Researcher: The target is dTDP-4-dehydrorhamnose 3,5-epimerase from Roseomonas. The site poses a mixed chemical problem: its strands display nonpolar side chains, while the nearby loops are rich in charges. A binder has to cover the greasy surface without stranding polar groups away from water or a partner.

The target sequence is: MIFQSTRIEGLWAIVIERHRDERGSFGRTFCEKEFTERGLNGRFVQSSTSVTRRAGTLRGMHYQRPPYEEVKLVRCVRGTIFDVVADVRRDSPSFGTWQGFRLGQDEDLSLYIPTGCAHGFLTLTDDVEVTYSMSTPFAPGFADGFRYDDPGFAIEWPTAPSLVAEKDLAWAPFPAGA

The starting minibinder, 77 residues long, is: NKGNIPTEKELYELLRKFERSSESEENISIARAIIGLVIYNPSLEDMEHFAKEFIEEHGENKELVDFLLAILKLFQR

The predicted pose of the binder on its target:
């Protein structure tokens, strides 16, 4: 795996190194040893998948409050997404910043998202599948977020979303004060 | 300075050139991933840091190093 740092402290872009033959390809998507040698969390306790049928569907922006902050390892295994990470850690040197990524079957890229960052994505194709591995289970009552169009982050989405779930439209404004 | 940020079209044009010239499917996959990382909201400073980090760890891959330098040159126009 190839690990690349980003503008967000502790957010890593991970390039999958595929080995190809006449049957197809093989590539490592997680290795505990490679993660721990870089000081990354190598223990994921829950994994999930989401399937999204239509292009222009937005999910996010999501994180879990203390004490249930989570590390996420995120891949788009079918279709293509514009994926966004936003740093909501008030003591971070990258607080209030965001970065977008093109993830999908052609961009063989995964994201290691540290604790205290919000995550969301916009589907760029139909029939998108996104997989997640998390360091902390889903904690009901500790889910938090902000709207995709929150003026505090001013995320520049490549297109306006055509579908956003009601729960993701109902987030309060992100408090910008430090 | 943000004065010379490459367009999505310019970045994909470099990727297509690389895909036509490379004989390594592994290198093509890595180049696509690099585009996925840099295509949205890049800065010259971010790209310089990324290229330095890649070269320090993977500088033996001259084909990919040349690809990264071509991207960096777009920022420096």
């Amino acid at each position: 795996m190839i690990f690349q740092s980003t503008r967000i402290e502790g957010l890593w872009a991970i390039v999958i190194e595929r080995h190809r033959d006449e049957r197809g390809s093989f590539g490592r998507t997680f290795c505990e040893k490679e993660f721990t040698e870089r000081g990354l969390n190598g223990r994921f306790v829950q994994s999930s998948t989401s399937v999204t049928r239509r292009a222009g569907t937005l999910r996010g922006m999501h994180y879990q409050r203390p004490p249930y902050e989570e590390v996420k390892l995120v891949r788009c295994v079918r279709g293509t997404i514009f994926d966004v990470v936003a740093d909501v850690r008030r003591d971070s040197p990258s607080f209030g910043t965001w970065q977008g990524f093109r993830l999908g079957q052609d961009e063989d890229l995964s994201l290691y998202i540290p604790t205290g960052c919000a995550h969301g994505f916009l589907t760029l194709t139909d029939d998108v599948e996104v997989t997640y591995s998390m360091s902390t289970p889903f904690a009901p009552g500790f889910a938090d977020g902000f709207r995709y169009d929150d003026p505090g982050f001013a995320i520049e989405w490549p297109t306006a979303p055509s579908l956003v779930a009601e729960k993701d439209l109902a987030w309060a404004p992100f408090p910008a004060g430090a | 300075n943000k004065g010379n940020i490459p367009t999505e079209k310019e970045l994909y044009e470099l990727l297509r050139k690389f895909e036509r010239s490379s004989e390594s499917e592994e290198n093509i996959s890595i180049a696509r991933a690099i585009i996925g990382l840099v295509i949205y909201n890049p800065s010259l400073e971010d790209m310089e840091h990324f290229a330095k980090e890649f070269i320090e760890e993977h500088g033996e891959n001259k084909e990919l190093v040349d690809f990264l330098l071509a991207i960096l040159k777009l920022f420096q126009r």

How do the two meet?

Modeller: None of these binders has been made or assayed, so every structure and every effect on binding is a prediction. The binder's second helix lies across the strands, with Ile30, Ala33, Leu37 and Tyr40 covering a surface that includes the target's Ile2, Ala13, Val15, Phe82, Phe101 and Leu109. Its third helix runs beside the target's N-terminal strand, and its first helix reaches target Arg102. This starting design is the parent until a mutation improves on it.

Researcher: What does Glu53Trp do in the binder's third helix?

Modeller: Predicted affinity is far lower. Glu53 rests against target Ser5 and hydrogen bonds to both its backbone and its side chain. With tryptophan there, the binder has no reliable placement. A bulky indole cannot accept hydrogen bonds as a carboxylate does, so the mutation probably removes a polar anchor.

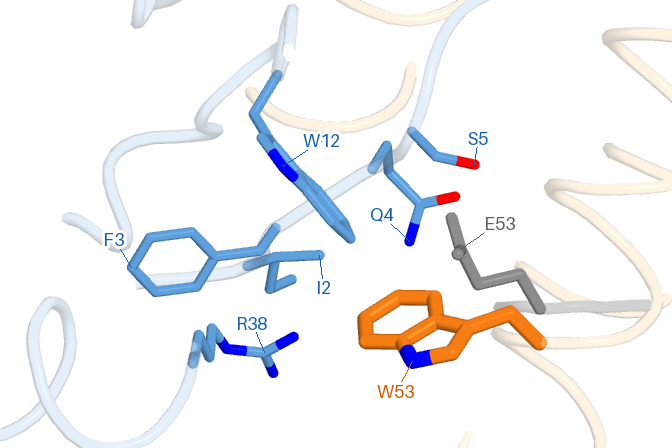
Glu53Trp laid onto the parent's pose, with the old side chain gray, the new one orange, and target residues including Gln4 and Ser5 blue. Dashes in these pictures mark polar contacts in a single prediction; only those that persist from model to model count as bonds in the text.

Researcher: And Asn41Asp, in the loop after the second helix?

Modeller: The modelled interaction gets much weaker. Asn41 hydrogen bonds to target Arg7 through its backbone and side chain, and lies against Arg7 and Trp98. Aspartate might seem a natural partner for arginine, but this design has no trustworthy bound structure. One possibility is that a charge here costs too much to strip of water.

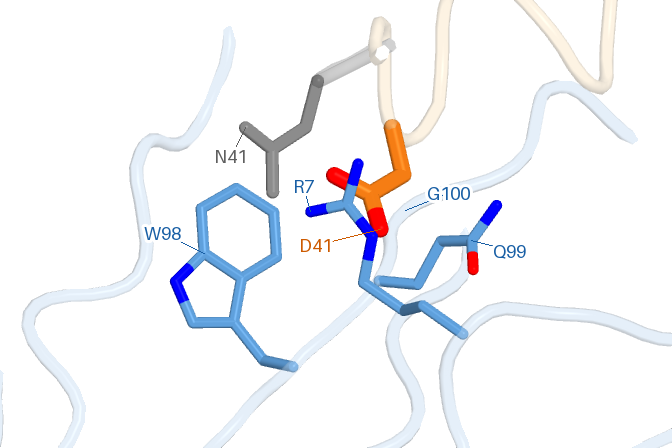
Asn41Asp overlaid on the parent's pose, with target Arg7, Trp98, Gln99 and Gly100.

Researcher: How does Glu8Asp fare in the first helix?

Modeller: It has much lower predicted affinity. Glu8 only grazes target Arg102, and with aspartate the binder's position becomes uncertain. The shorter side chain may hold its charge too far from the arginine, though so faint a contact hardly explains so large a loss.

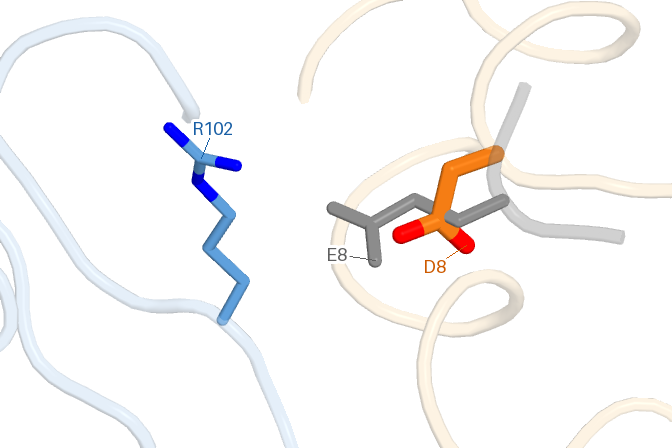
Glu8Asp shown with target Arg102.

Researcher: What about Ala33Met, in the second helix?

Modeller: That makes the modelled interaction far weaker. The alanine's methyl group sits against target Val15 and Leu109, whereas the methionine design finds no convincing fit. Methionine matches the nonpolar character of those neighbours, so the likely trouble is a lack of room between helix and strands.

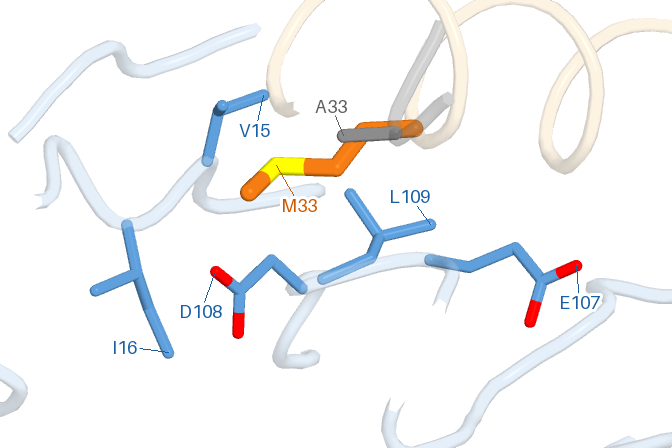
Ala33Met placed on the parent's pose, among target residues including Val15 and Leu109.

Researcher: One turn along that helix, what comes of Gly36Tyr?

Modeller: Predicted affinity drops steeply. Gly36 makes a backbone-to-backbone hydrogen bond with target Arg102, which requires the chains to come very close. No dependable complex emerges with tyrosine. I infer that the absence of a side chain permits this approach and that a large ring obstructs it.

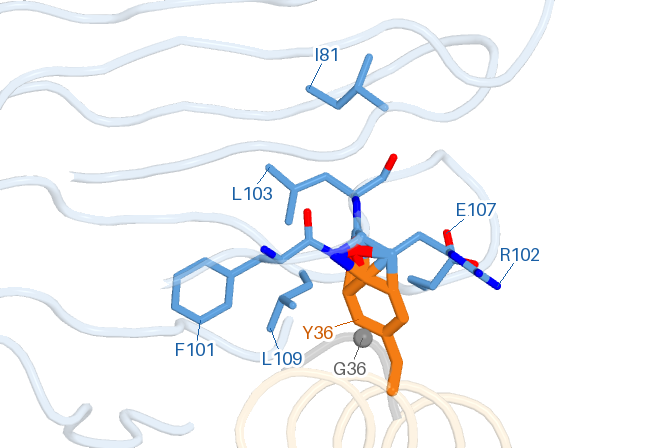
Gly36Tyr with nearby target residues including Phe101, Arg102 and Leu103.

Researcher: Back at position 33, what does Ala33Lys give?

Modeller: A much weaker modelled interaction. Alanine's fit against target Val15 and Leu109 gives way to an unresolved binding position. Lysine presumably meets the same shortage of space as methionine, while also bringing a charge onto nonpolar surface. The target's nearby Glu107 and Asp108 do not appear to compensate.

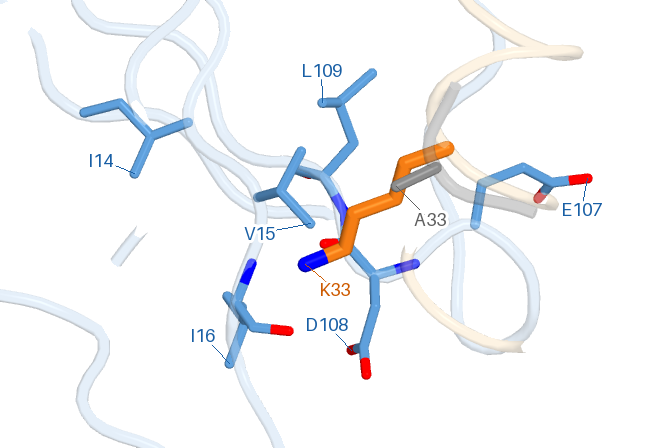
Ala33Lys laid onto the parent's pose, with target residues including Val15, Glu107, Asp108 and Leu109.

Researcher: How does Glu53Tyr compare with the parent?

Modeller: Its predicted affinity is far lower. The glutamate's hydrogen bonds to target Ser5 have no identifiable replacement, since the binder cannot be placed with confidence. Tyrosine does offer a hydroxyl, but at the end of a rigid ring. Together with tryptophan, it suggests that this spot suits a slimmer, flexible acceptor.

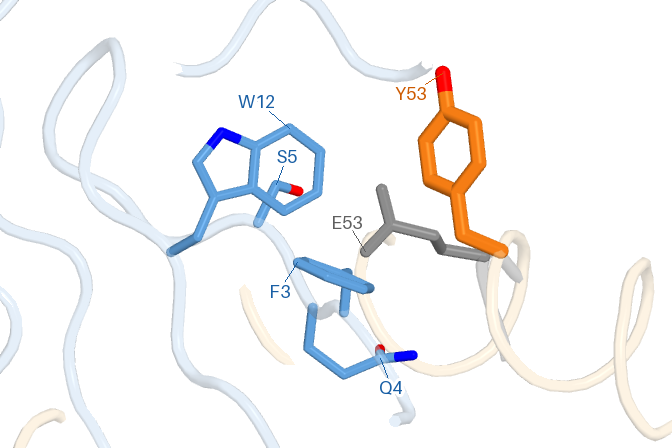
Glu53Tyr superimposed on the parent's pose, beside target Phe3, Gln4, Ser5 and Trp12.

Researcher: What happens with Glu8Leu?

Modeller: The modelled interaction weakens greatly. The parent's glancing contact with target Arg102 is replaced by an uncertain arrangement. Leucine removes the charge and aspartate shortens its reach, so both results would fit a need for a long acidic side chain, although the parent's contacts offer little proof.

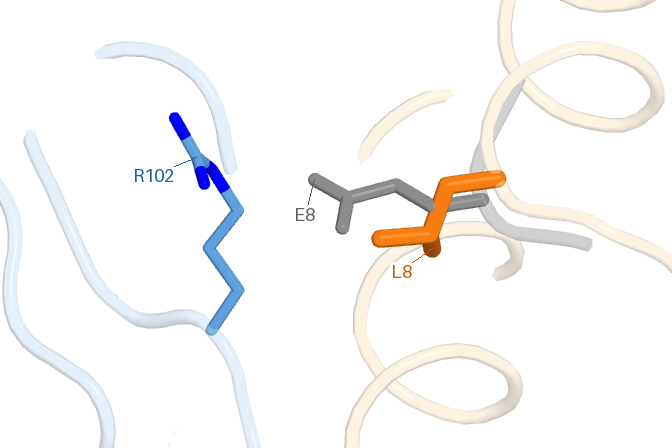
Glu8Leu shown with target Arg102.

Researcher: And Tyr40Ile, at the end of the second helix?

Modeller: Predicted affinity is much lower. Tyr40 lies against target Phe82, Phe101 and Arg102, and the isoleucine design has no well-defined docking. A flat aromatic ring suits both phenylalanine and arginine neighbours. A shorter, branched side chain probably cannot cover the same surface.

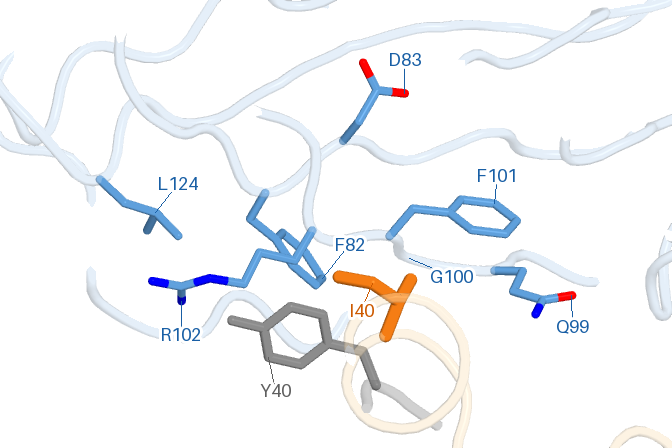
Tyr40Ile on the parent's pose, with target residues including Phe82, Phe101 and Arg102.

Researcher: Where does Ala33Phe come out?

Modeller: Lower in predicted affinity, though the loss is less severe than with methionine or lysine. Again, no reliable structure replaces alanine's contact with target Val15 and Leu109. All three larger residues lose ground, consistent with a tight space. The contacts do not explain why phenylalanine costs less.

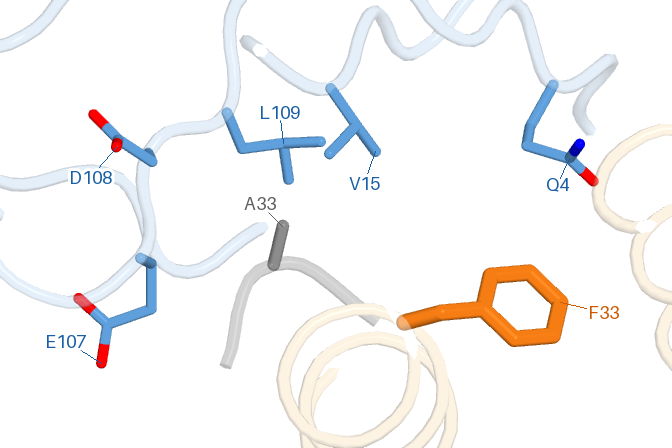
Ala33Phe overlaid on the parent's pose, near target residues including Gln4, Val15 and Leu109.

Researcher: What is the effect of Phe54Tyr in the third helix?

Modeller: The modelled interaction becomes far weaker. Phe54 leans on target Ile2, and adding just a hydroxyl leaves the binding mode in doubt. That oxygen may crowd the interface or be shielded from water without a hydrogen bond partner.

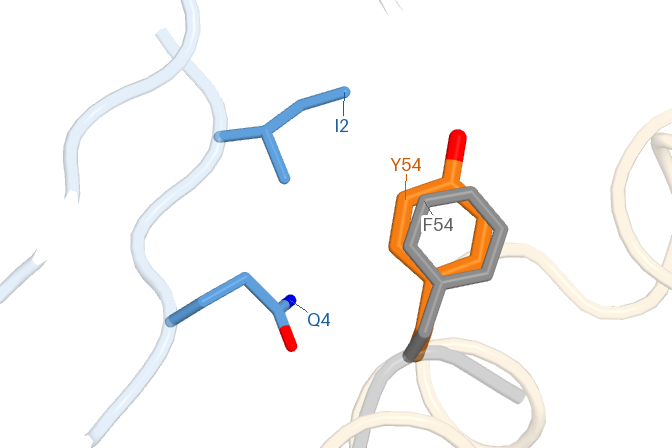
Phe54Tyr laid onto the parent's pose, beside target Ile2 and Gln4.

Researcher: How about Glu26Asp, early in the second helix?

Modeller: Predicted affinity is lower, so the starting design remains the parent. Glu26 just brushes target Arg18 and His19, while the aspartate design has no secure placement. Reach toward that loop may matter, but these contacts are too slight to settle the cause.

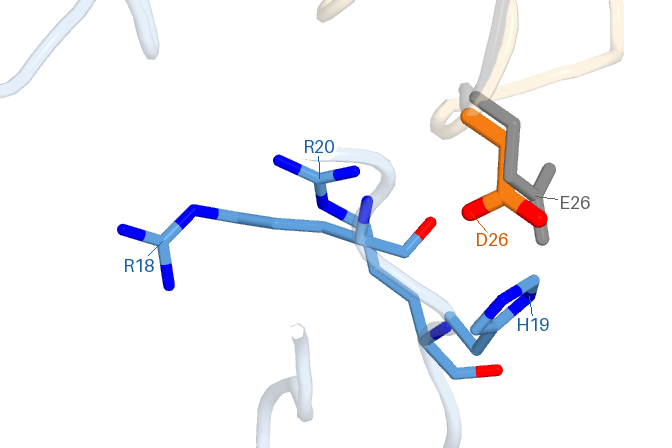
Glu26Asp with target Arg18, His19 and Arg20.

Researcher: What does Leu37Ile do in the same helix?

Modeller: The modelled interaction gets much stronger, and this design becomes the parent. Leu37 contacts target Ala13 and Phe101, whereas Ile37 contacts Ala13 and Leu109. Isoleucine has the same size but branches closer to the backbone, which may fit this nonpolar surface better.

Other contacts shift as well. Binder Ser29 moves its hydrogen bond from target Arg20 to Asp108, and binder Ala33 loses contact with target Leu109. The benefit could therefore involve a reseating of the helix.

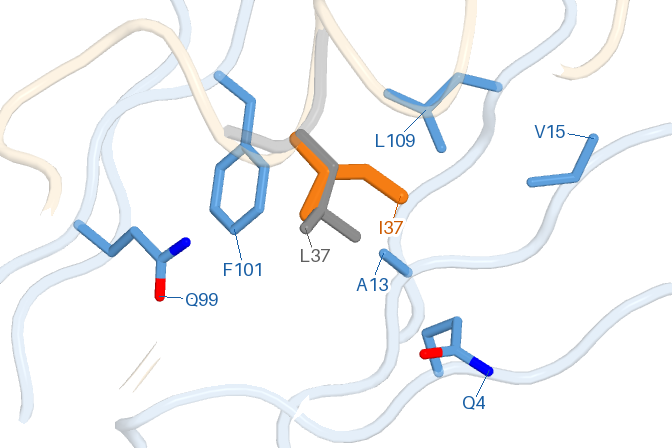
Leu37Ile among target residues including Ala13, Phe101 and Leu109.

Researcher: With Ile37 in place, what follows from Glu57Gln in the third helix?

Modeller: Predicted affinity is about the same, and the mutation is not kept. Glu57 forms a salt bridge with target Arg38, while neutral glutamine only skims Phe3 and Arg38. The bridge seems to add little, perhaps because water competes well for both charges.

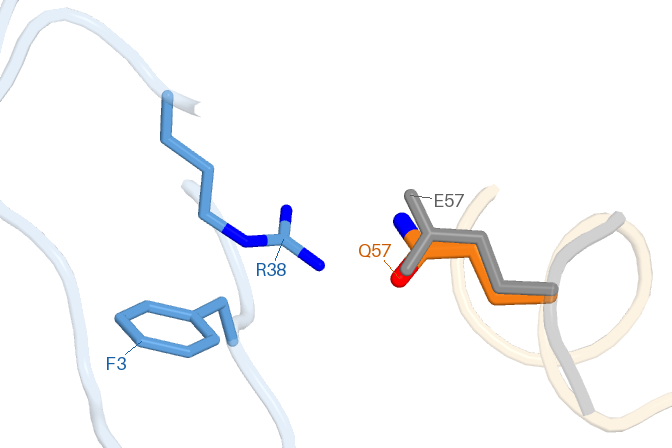
Glu57Gln with target Phe3 and Arg38.

Researcher: And Asn41Ile, back in the loop?

Modeller: Predicted affinity is higher, so Ile41 joins Ile37 in the parent. Before the mutation, the backbone of Asn41 hydrogen bonds to target Arg7, and the residue rests on Trp98. Ile41 gives up those contacts and only lightly meets target Gln99.

The gains appear elsewhere. Binder Glu8 forms a salt bridge with target Arg102, binder Tyr12 hydrogen bonds to target Glu107, and binder Ser29 returns from target Asp108 to Arg20. Isoleucine may alter the loop so that the helices settle more favorably. Simply removing asparagine is unlikely to be enough, given how aspartate fares in the starting design.

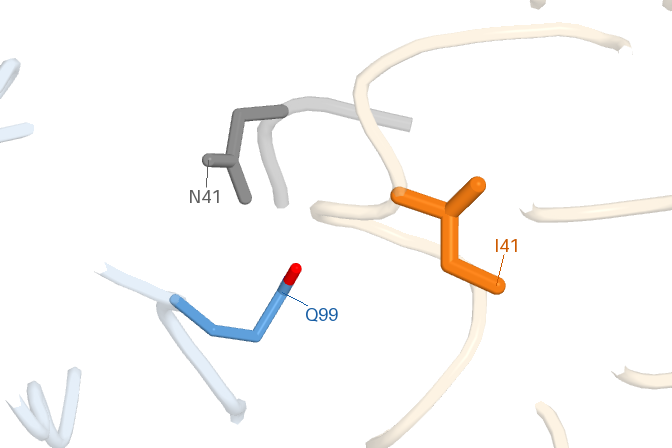
Asn41Ile near target Gln99, with the previous binder laid onto the new pose.

Researcher: How does Arg32Lys, in the second helix, affect this parent?

Modeller: It weakens the modelled interaction, so arginine stays. Both side chains lie against target Asp106 and both are positive, so the contacts do not account for the difference. Arginine's broad, flat guanidinium group may suit that acidic loop better than lysine's compact amine.

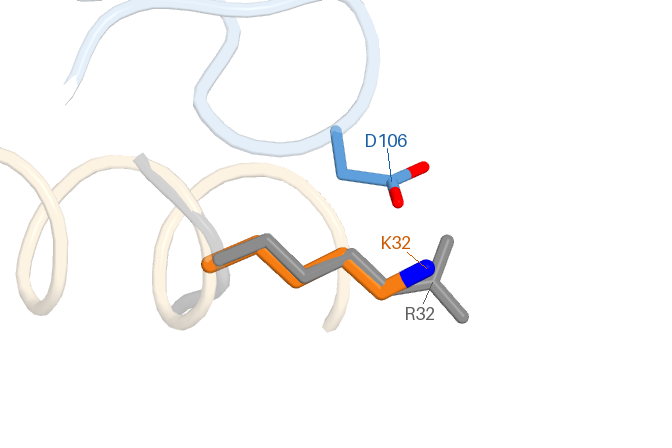
Arg32Lys beside target Asp106.

Researcher: What does Glu57Gln do now that Ile41 is present too?

Modeller: The modelled interaction is essentially unchanged, and the parent keeps glutamate. The salt bridge to target Arg38 again dwindles to a marginal contact. The same result in two parents supports the inference that this charge pair is dispensable.

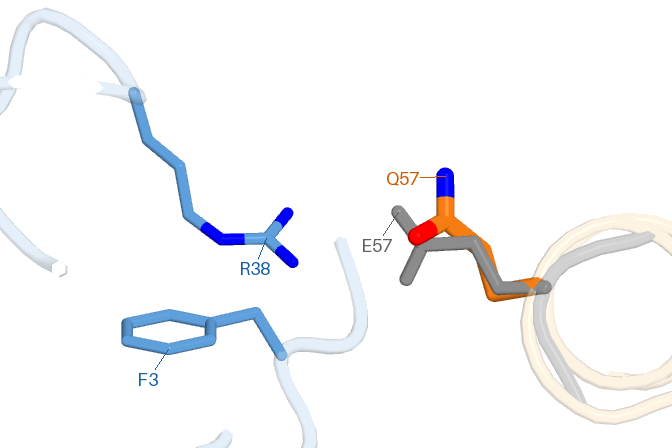
Glu57Gln shown alongside target Phe3 and Arg38.

Researcher: What about its neighbour, His58Lys?

Modeller: Predicted affinity stays roughly level, so the mutation is not carried forward. His58 rests against target Ile2. Lysine preserves that contact and adds a salt bridge to target Glu17. The attraction may be offset by the cost of restraining a flexible side chain and displacing water.

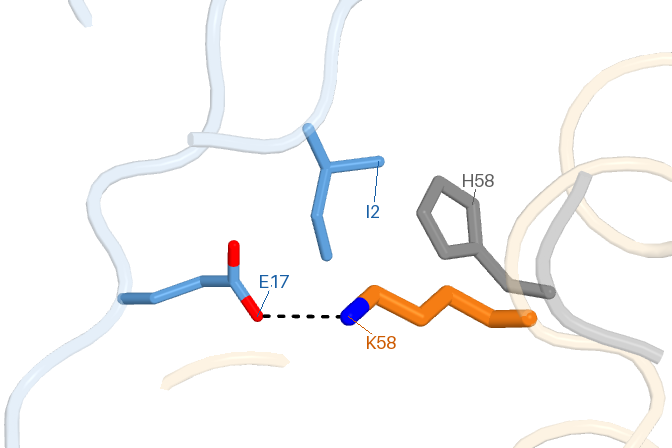
His58Lys with target Ile2 and Glu17.

Researcher: Which design is best overall?

Modeller: Leu37Ile+Asn41Ile, with far higher predicted affinity than the start and a confidently modelled interface.

Its sequence is: NKGNIPTEKELYELLRKFERSSESEENISIARAIIGIVIYIPSLEDMEHFAKEFIEEHGENKELVDFLLAILKLFQR

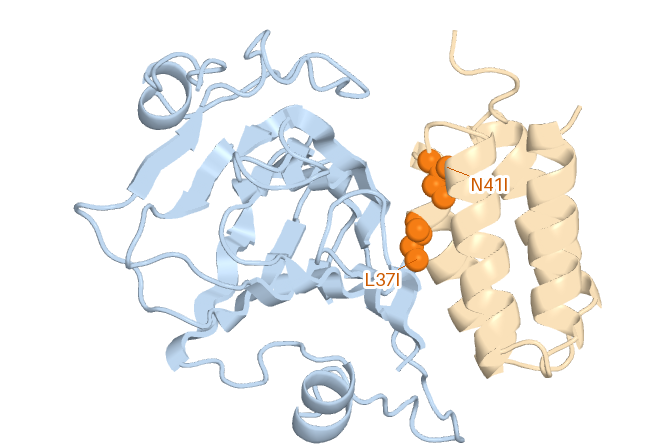
The whole final complex, with the target pale blue, the binder pale orange and the Leu37Ile+Asn41Ile side chains as orange spheres.

Researcher: So what does this target want from a binder?

Modeller: The predictions favor a second helix that fits closely against the strands. That means a small Ala33 over target Val15 and Leu109, Gly36 at the backbone of target Arg102, a branched Ile37 against target Ala13 and Leu109, and an aromatic Tyr40 beside target Phe82 and Phe101. Binder Ile30 and Phe54 extend the nonpolar cover to target Ile2. In the binder's loop, isoleucine is favored at position 41, apparently for indirect reasons.

Around that core, the predictions favor polar side chains with suitable reach and shape: Glu53 for target Ser5, Glu8 for target Arg102, Glu26 for target His19, and Arg32 for target Asp106. They disfavor added bulk at binder positions 33 and 36, aromatics at 53, a ring hydroxyl at 54, isoleucine at 40, leucine at 8, lysine at 32, and aspartate at 8, 26 or 41. Positions 57 and 58 look more tolerant, since losing or adding a salt bridge there leaves predicted affinity about the same.